# Binding an Exposed Strand and Its Neighbouring Loops on a Proteasome Protein

The site posed a problem of mixed chemistry. An exposed strand offered backbone groups for hydrogen bonding, but its nonpolar side chains lay among arginines and acidic residues, so a binder had to cover the former while accommodating the latter. The target was a protein of the proteasome endopeptidase complex from the Parcubacteria group, and the starting design was a 64-residue minibinder.

Target sequence: MTCIVAVTDGETVVMGGDSAAVHGLRLTVRNDRKVFLRSGGKAKMEWTFGFTTSFRMGQLIQYELELPEVDERDREDLFRFMVTKFIPKLRDCLKSGGWATKENEKEGGGVFIVGLLGKLFFIDGDFHVGVLNDPFVAVGCGDDLAKGSLYTSRGTKDLKKRVRLALLAAQRFSAGVREPFTIIESKYTKSA

Starting binder: DREFYMTEEELERFFERFDAESPEGYRRAFEYFKRKFGLEEEEARSVFDFFFQQYYDFFGFRRR

The two are predicted to dock like this:
């Protein structure tokens, strides 16, 4: 069970995740993190990822996924870039790693959040890219509770505090969300 | 990694032995749990509440 939350103010993305793996009455507090940074391309562009669904999928995204280059035209339409350049790389990665399997004419991956250039996207199991009107997102166990917390704290400028409070809200009512929380940030500055 | 596990029978016995549905029983069960596993307050709370919620979900229906 997993809860991943992210917020942005347009420059800084803050993403947080819990540490629980649950199998029945067995709780494992994992050392490997559910949220992480990647550096990609010639410009060493910083990406943030937070995964649910499978630790194997998370490992493929962290260690095997080839991050496509983001050119100037891509910056002008980042959603299209995610759909047309990121998703094919993701599908290739998960297929090559033996995770993305075809079952009953459906291909599936998993659910995760991507932060890039101060923007947030979620990736659903069918590989569609989602963008929300709100500058925050939550996925996984207790995600509605976390979204409720992020909504009520939208006037707070401390993004790390908002992320922590959202994870605490999810944990309060979701046994599958457990501390310690990992909270990462990535700052995008246009002039850089 | 750190693993925490109770059998269904251990879970039931532990929380019923302490009368953990009462505020005083809950507090005593928590302090015993924290000491037994040698955990810091924050982690002890997290792991204990995992088992307490599992106990309530698993056995609360049967009792009511």
């Amino acid at each position: 069970m997993t809860c991943i939350v992210a917020v942005t103010d347009g420059e800084t993305v803050v993403m947080g995740g819990d540490s629980a793996a649950v199998h029945g009455l067995r709780l494992t507090v994992r050392n490997d993190r559910k949220v992480f940074l990647r550096s990609g391309g010639k410009a060493k562009m910083e990406w943030t990822f937070g995964f649910t669904t499978s630790f194997r999928m998370g490992q493929l995204i962290q260690y095997e996924l080839e991050l496509p280059e983001v050119d100037e035209r891509d910056r002008e339409d980042l959603f299209r870039f995610m759909v047309t350049k990121f998703i094919p790389k993701l599908r290739d990665c998960l297929k090559s790693g033996g995770w993305a399997t075809k079952e009953n004419e459906k291909e599936g991956g998993g659910v995760f959040i991507v932060g890039l250039l101060g923007k947030l996207f979620f990736i659903d199991g069918d590989f569609h890219v989602g963008v929300l009107n709100d500058p925050f997102v939550a996925v996984g166990c207790g995600d509605d509770l976390a979204k409720g917390s992020l909504y009520t704290s939208r006037g707070t400028k401390d993004l790390k505090k908002r992320v922590r409070l959202a994870l605490l809200a999810a944990q309060r009512f979701s046994a599958g969300v457990r501390e310690p929380f990992t909270i990462i940030e990535s700052k995008y500055t246009k002039s850089a | 990694d750190r693993e925490f596990y109770m059998t269904e029978e251990e879970l039931e016995r532990f929380f019923e032995r302490f009368d953990a549905e009462s505020p005083e029983g809950y507090r005593r069960a928590f302090e015993y749990f924290k000491r037994k596993f040698g955990l810091e307050e924050e982690e002890a709370r997290s792991v204990f509440d995992f088992f307490f919620q599992q106990y309530y979900d698993f056995f609360g229906f049967r009792r009511r």

All structures and outcomes described here were computed predictions, untested by experiment.

In the starting model, the binder's short strand paired with target L27 and V29, while its third helix lay across target V22, L25 and L27 and the loop around A175. Each design was made from, and compared with, the best one so far, called the reference.

## 1. Y5→E/Q54→M

Swapping in Y5→E/Q54→M gave a stronger predicted binder, which became the reference. On the binder's strand, E5 still lay against target R26 but lacked the tyrosine's contact with L25. In the third helix, M54 gave up a hydrogen bond to the target's G24 backbone and stayed against L25. A carboxylate near arginine and a nonpolar chain beside leucine were both plausible gains, although their contributions could not be separated.

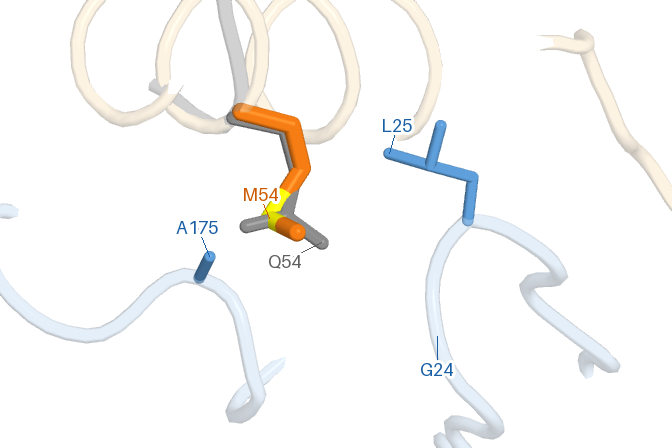
Q54→M beside target G24, L25 and A175, with the old side chain gray, the new one orange and target residues blue. These views use one predicted model apiece and draw its polar contacts as dashes; the discussion ignores those that don't recur across predictions.

## 2. R2→K

Versus the reference, R2→K was predicted to bind about equally well, and it was not kept. Either residue joined the binder's strand to target V29 through a backbone hydrogen bond, which did not require arginine's side chain.

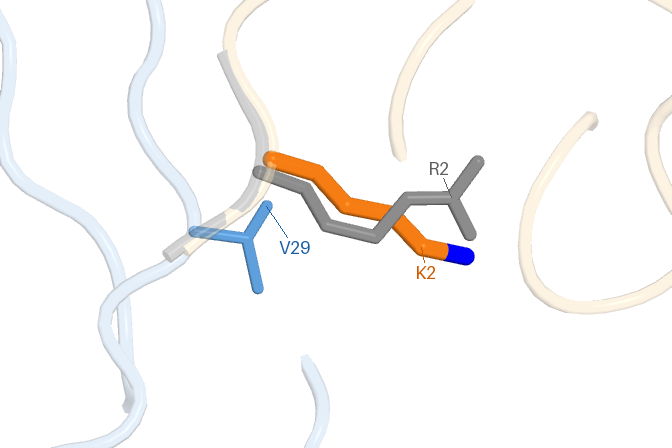
R2→K beside target V29.

## 3. E5→N

When E5→N was examined, predicted binding was diminished, and glutamate stayed. Binder E5 had rested against target R26, whereas the asparagine design could not be placed reliably. Losing a negative charge near that arginine may have mattered, but no dependable structure supported the inference.

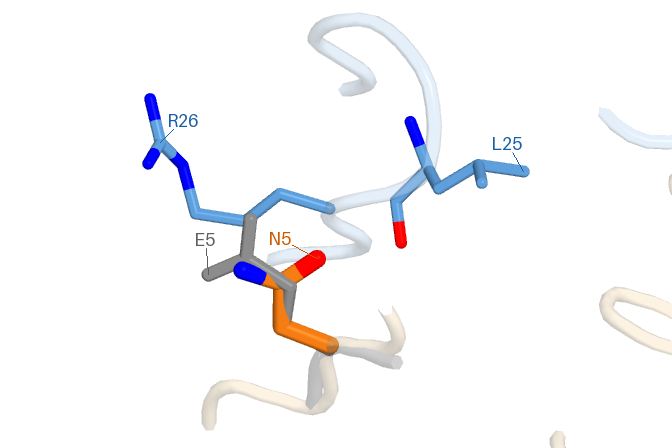
E5→N with target L25 and R26.

## 4. F4→Y

Swapping in F4→Y left an equally good predicted binder, and the reference stood. Tyrosine preserved the strand's backbone hydrogen bond to target L27, and its hydroxyl found no evident partner. Elsewhere, binder E42 came close to the like-charged target E179.

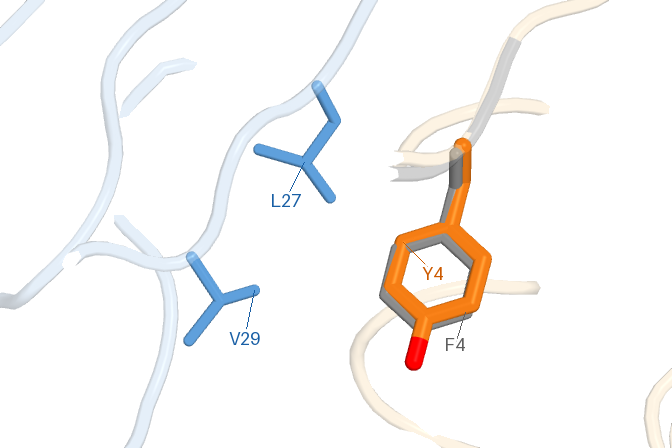
F4→Y with target L27 and V29.

## 5. E8→Y/S46→V

Compared with the reference, E8→Y/S46→V bound about as well in the model, and neither swap was retained. In the first helix, Y8 touched target L25 as glutamate had. In the third, V46 kept a backbone hydrogen bond with target R178 but exchanged serine's bond to the E179 backbone for packing against both residues. Binder F50 and M54 gained contacts with target R178 and A175, respectively, while binder F58 left target L25. These gains and losses may have cancelled.

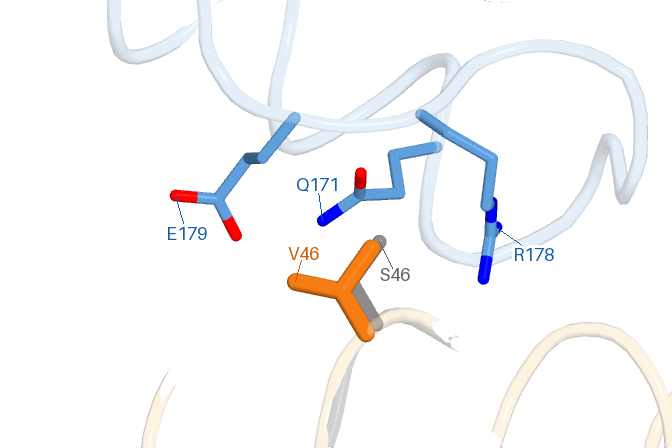
S46→V with target Q171, R178 and E179.

## 6. E43→L

The next swap, E43→L, enhanced predicted binding and was carried forward. Glutamate at this third-helix position had made no lasting contact, whereas leucine reached target V29. Binder S46 also settled against target E179. The likely benefit was the shielding of valine from water by a nonpolar partner, beside the paired strands.

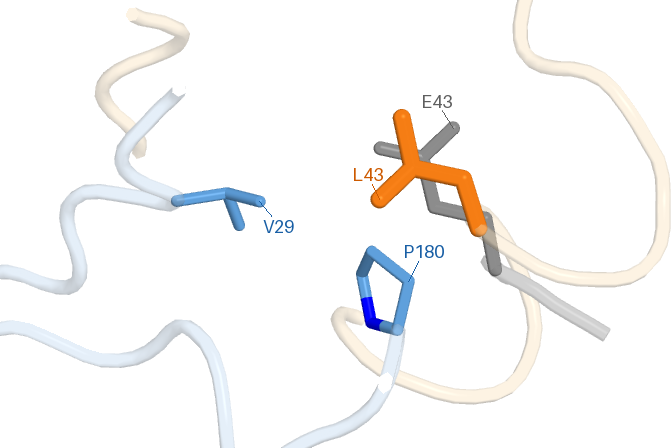
E43→L with target V29 and P180.

## 7. F4→Y/L43→M

Introducing F4→Y/L43→M produced a weaker predicted binder, which was set aside. Binder Y4 kept the backbone bond to target L27, and both Y4 and M43 touched target V29, so no lost contact explained the decline. Because F4→Y alone had been neutral earlier, suspicion fell on the more flexible methionine, or on the two swaps competing for space.

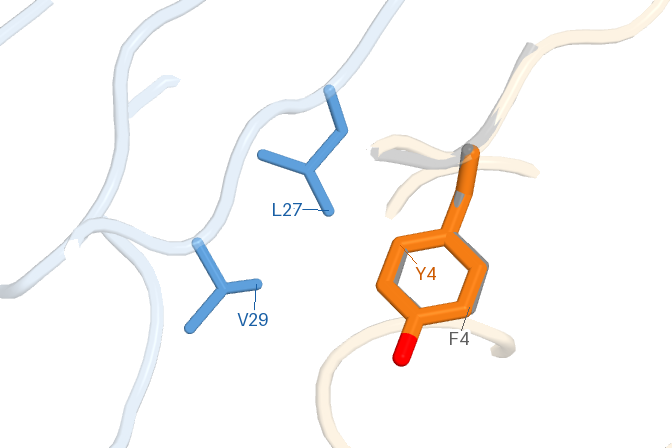
F4→Y beside target L27 and V29.

## 8. L11→Y/Q53→M

Against the reference, L11→Y/Q53→M was predicted to bind far worse and was discarded. In the first helix, Y11 still met target L25, while in the third, M53 extended the contact with target A175 to F173 and S174. Binder F50 gained target R26, but binder E8, M54 and F58 all lost target L25. The bulky tyrosine may have displaced these neighbours, although removal of the polar Q53 side chain could also have contributed.

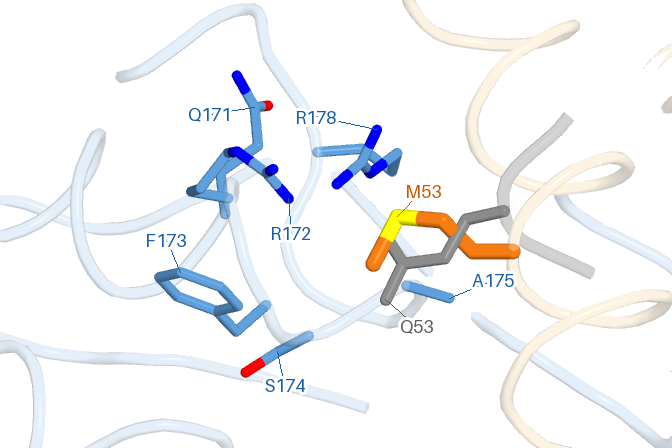
Q53→M with target Q171 through A175 and R178.

## 9. R2→M/F4→L

With R2→M/F4→L, modelled binding was diminished, and the reference was unchanged. Both strand positions kept their backbone bonds, to target V29 and L27, and binder M2 added packing against V29. The contacts did not account for the result, which could have reflected the lost charge, the lost aromatic ring or both.

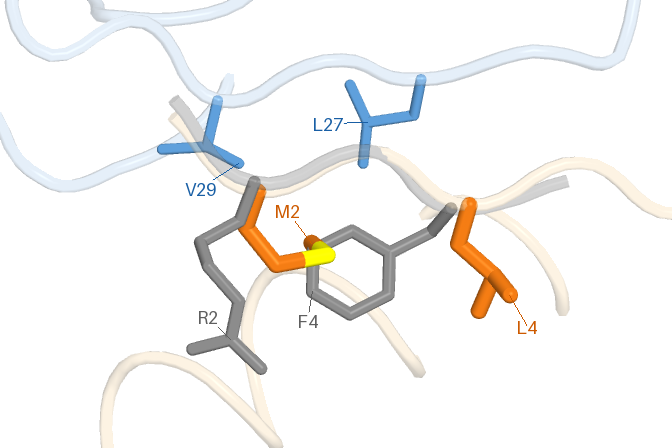
R2→M/F4→L with target L27 and V29.

## 10. S46→R

Swapping in S46→R made a far weaker predicted binder, so serine stayed. Binder S46 had sat against target E179 and hydrogen-bonded to its backbone, but the arginine design had no trustworthy bound arrangement. Since valine had been tolerated in design 5, arginine's length, or its charge near target R178, seemed a likelier cause than the missing hydroxyl.

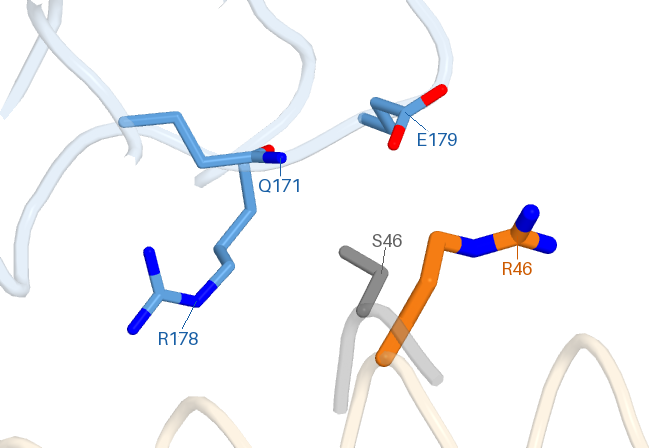
S46→R with target Q171, R178 and E179.

## 11. R2→Y/F50→R

Relative to the reference, R2→Y/F50→R bound far worse in the prediction and was dropped. Its position on the target was uncertain. Binder R2 had paired with target V29, and F50, in the third helix, had contacted target V22, L27, A175 and R178. Putting a charge into that largely nonpolar patch was probably costly, though the effect of R2→Y was not isolated.

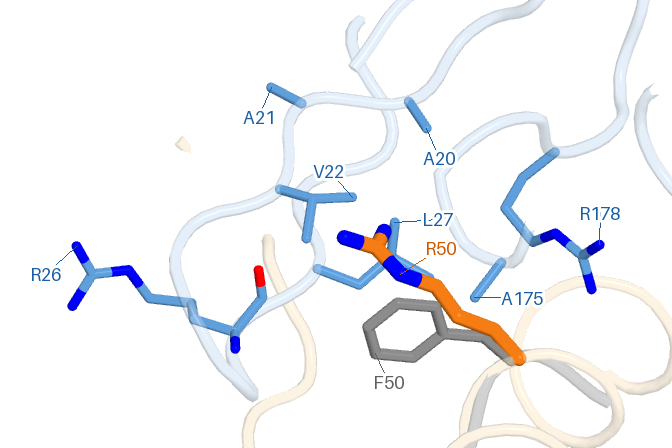
F50→R, overlaid on the earlier design's pose, among target residues including V22, L27, A175 and R178.

## 12. D57→R/F58→K

When D57→R/F58→K was examined, predicted binding was enhanced, and this design became the reference. Late in the third helix, R57 only grazed target A175, where aspartate had had no steady partner, and K58 took over phenylalanine's contact with target L25. The clearer changes lay earlier in the helix: binder D49 formed a salt bridge with target R178, and binder Q53 hydrogen-bonded to the backbones of target Q171 and A175. The pair may therefore have acted indirectly, by adjusting how the helix sat.

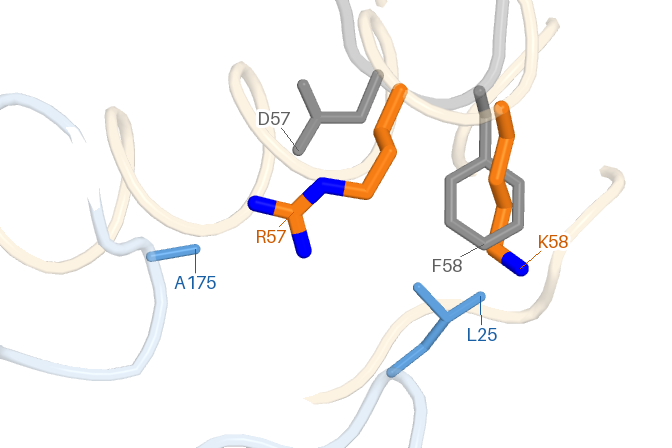
D57→R/F58→K with target L25 and A175.

## 13. S46→A/D49→Q

Introducing S46→A/D49→Q left a much weaker predicted binder, and neither swap was kept. Binder A46 scarcely reached target R178 and E179, with which serine had made hydrogen bonds, and neutral Q49 lost the salt bridge to R178. Unlike valine in design 5, alanine offered little packing in return. Together, the swaps appeared to loosen the helix from this target loop.

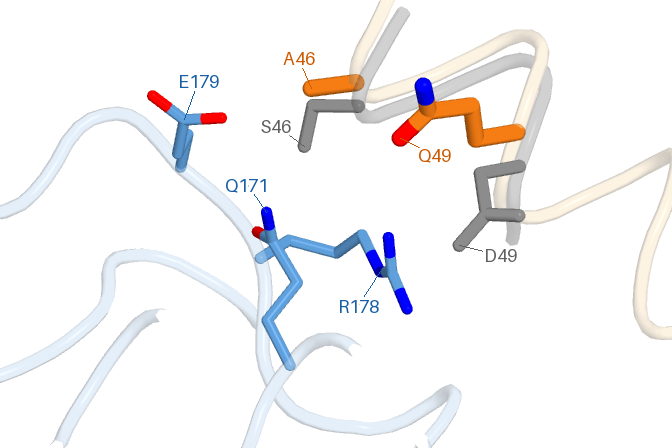
S46→A/D49→Q with target Q171, R178 and E179.

## 14. E42→M

Versus the reference, E42→M was predicted to bind better and was adopted. Binder E42, in the third helix, had held a negative charge near target E179, whereas methionine lay against E179 and P180. The swap probably both relieved repulsion and added nonpolar contact.

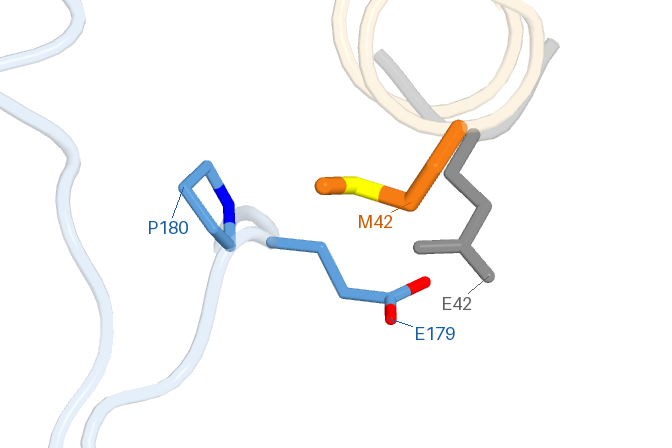
E42→M with target E179 and P180.

## 15. E5→F/M54→R

The pair E5→F/M54→R greatly diminished predicted binding and was rejected. Binder E5 had contacted target R26, and binder M54 target L25, but the new design could not be positioned with confidence. Phenylalanine removed a negative charge near arginine, while R54 brought a charge toward leucine. Either could have hurt, although the starting design had accommodated an aromatic residue at position 5.

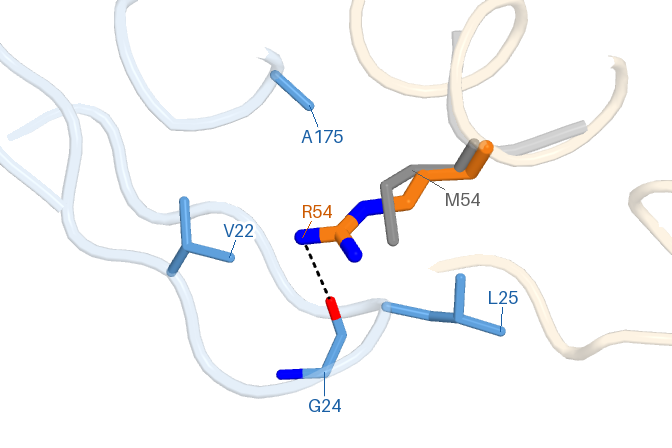
M54→R with target V22, G24, L25 and A175.

## 16. E3→D/F4→I

Swapping in E3→D/F4→I gave a far weaker predicted binder, and the reference stood. On the strand, D3 kept glutamate's packing and salt bridge with target R26 and its hydrogen bond to T28, while I4 kept the backbone bond to target L27. Farther away, binder Q53 lost its bonds to target Q171 and A175. The local contacts offered no explanation, but a shorter acid or a β-branched side chain may have shifted the whole binder.

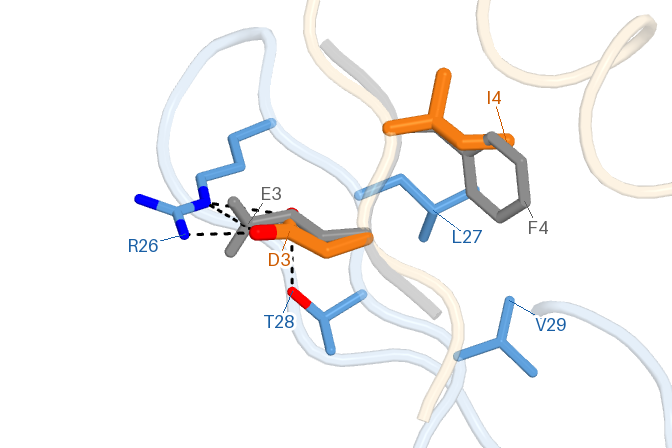
E3→D/F4→I with target R26, L27, T28 and V29.

## The resulting binder and the preferences of the site

Design 14 was the best overall, carrying Y5→E/E42→M/E43→L/Q54→M/D57→R/F58→K. It was predicted to bind far better than the starting design, and its interface was modelled with confidence.

Final binder: DREFEMTEEELERFFERFDAESPEGYRRAFEYFKRKFGLEEMLARSVFDFFFQMYYRKFGFRRR

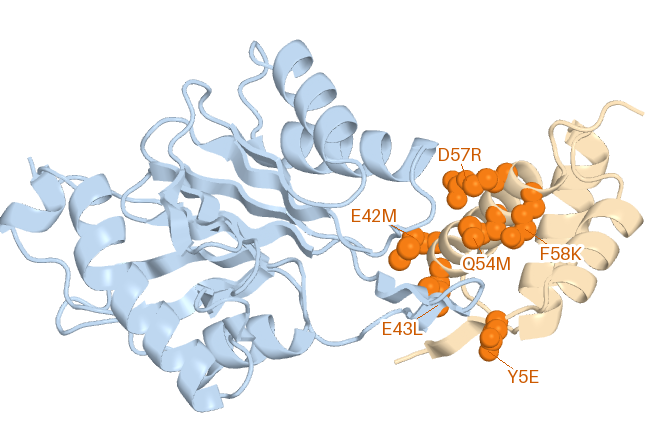
The final complex, with the target pale blue, the binder pale orange and side chains that differ from the start as orange spheres.

The predictions favoured a binder strand whose backbone paired, at positions 2, 4 and 6, with target V29, L27 and L25. Acidic side chains accompanied it, with binder D1 facing target R30 and binder E3 and E5 facing target R26. Position 2 accepted arginine or lysine, and position 4 accepted phenylalanine or, as a lone swap, tyrosine.

Along the third helix, they favoured nonpolar side chains: M42 against target E179 and P180, L43 against target V29, V47 and F50 over target L27, and M54 joining first-helix L11 on target L25. Polar residues held the adjoining target loop, with a compact S46, an acidic D49 and a hydrogen-bonding Q53. Binder R57 and K58 were favoured as a pair, though neither was a steady contact in the final model.

The predictions argued against an acid at binder position 42 or 43, asparagine at 5 and arginine at 46. With less certainty, because the swaps came in pairs, they also disfavoured arginine at 50 or 54, tyrosine at 11, aliphatic residues at 4, and removal of the polar contacts at 46 and 49 together.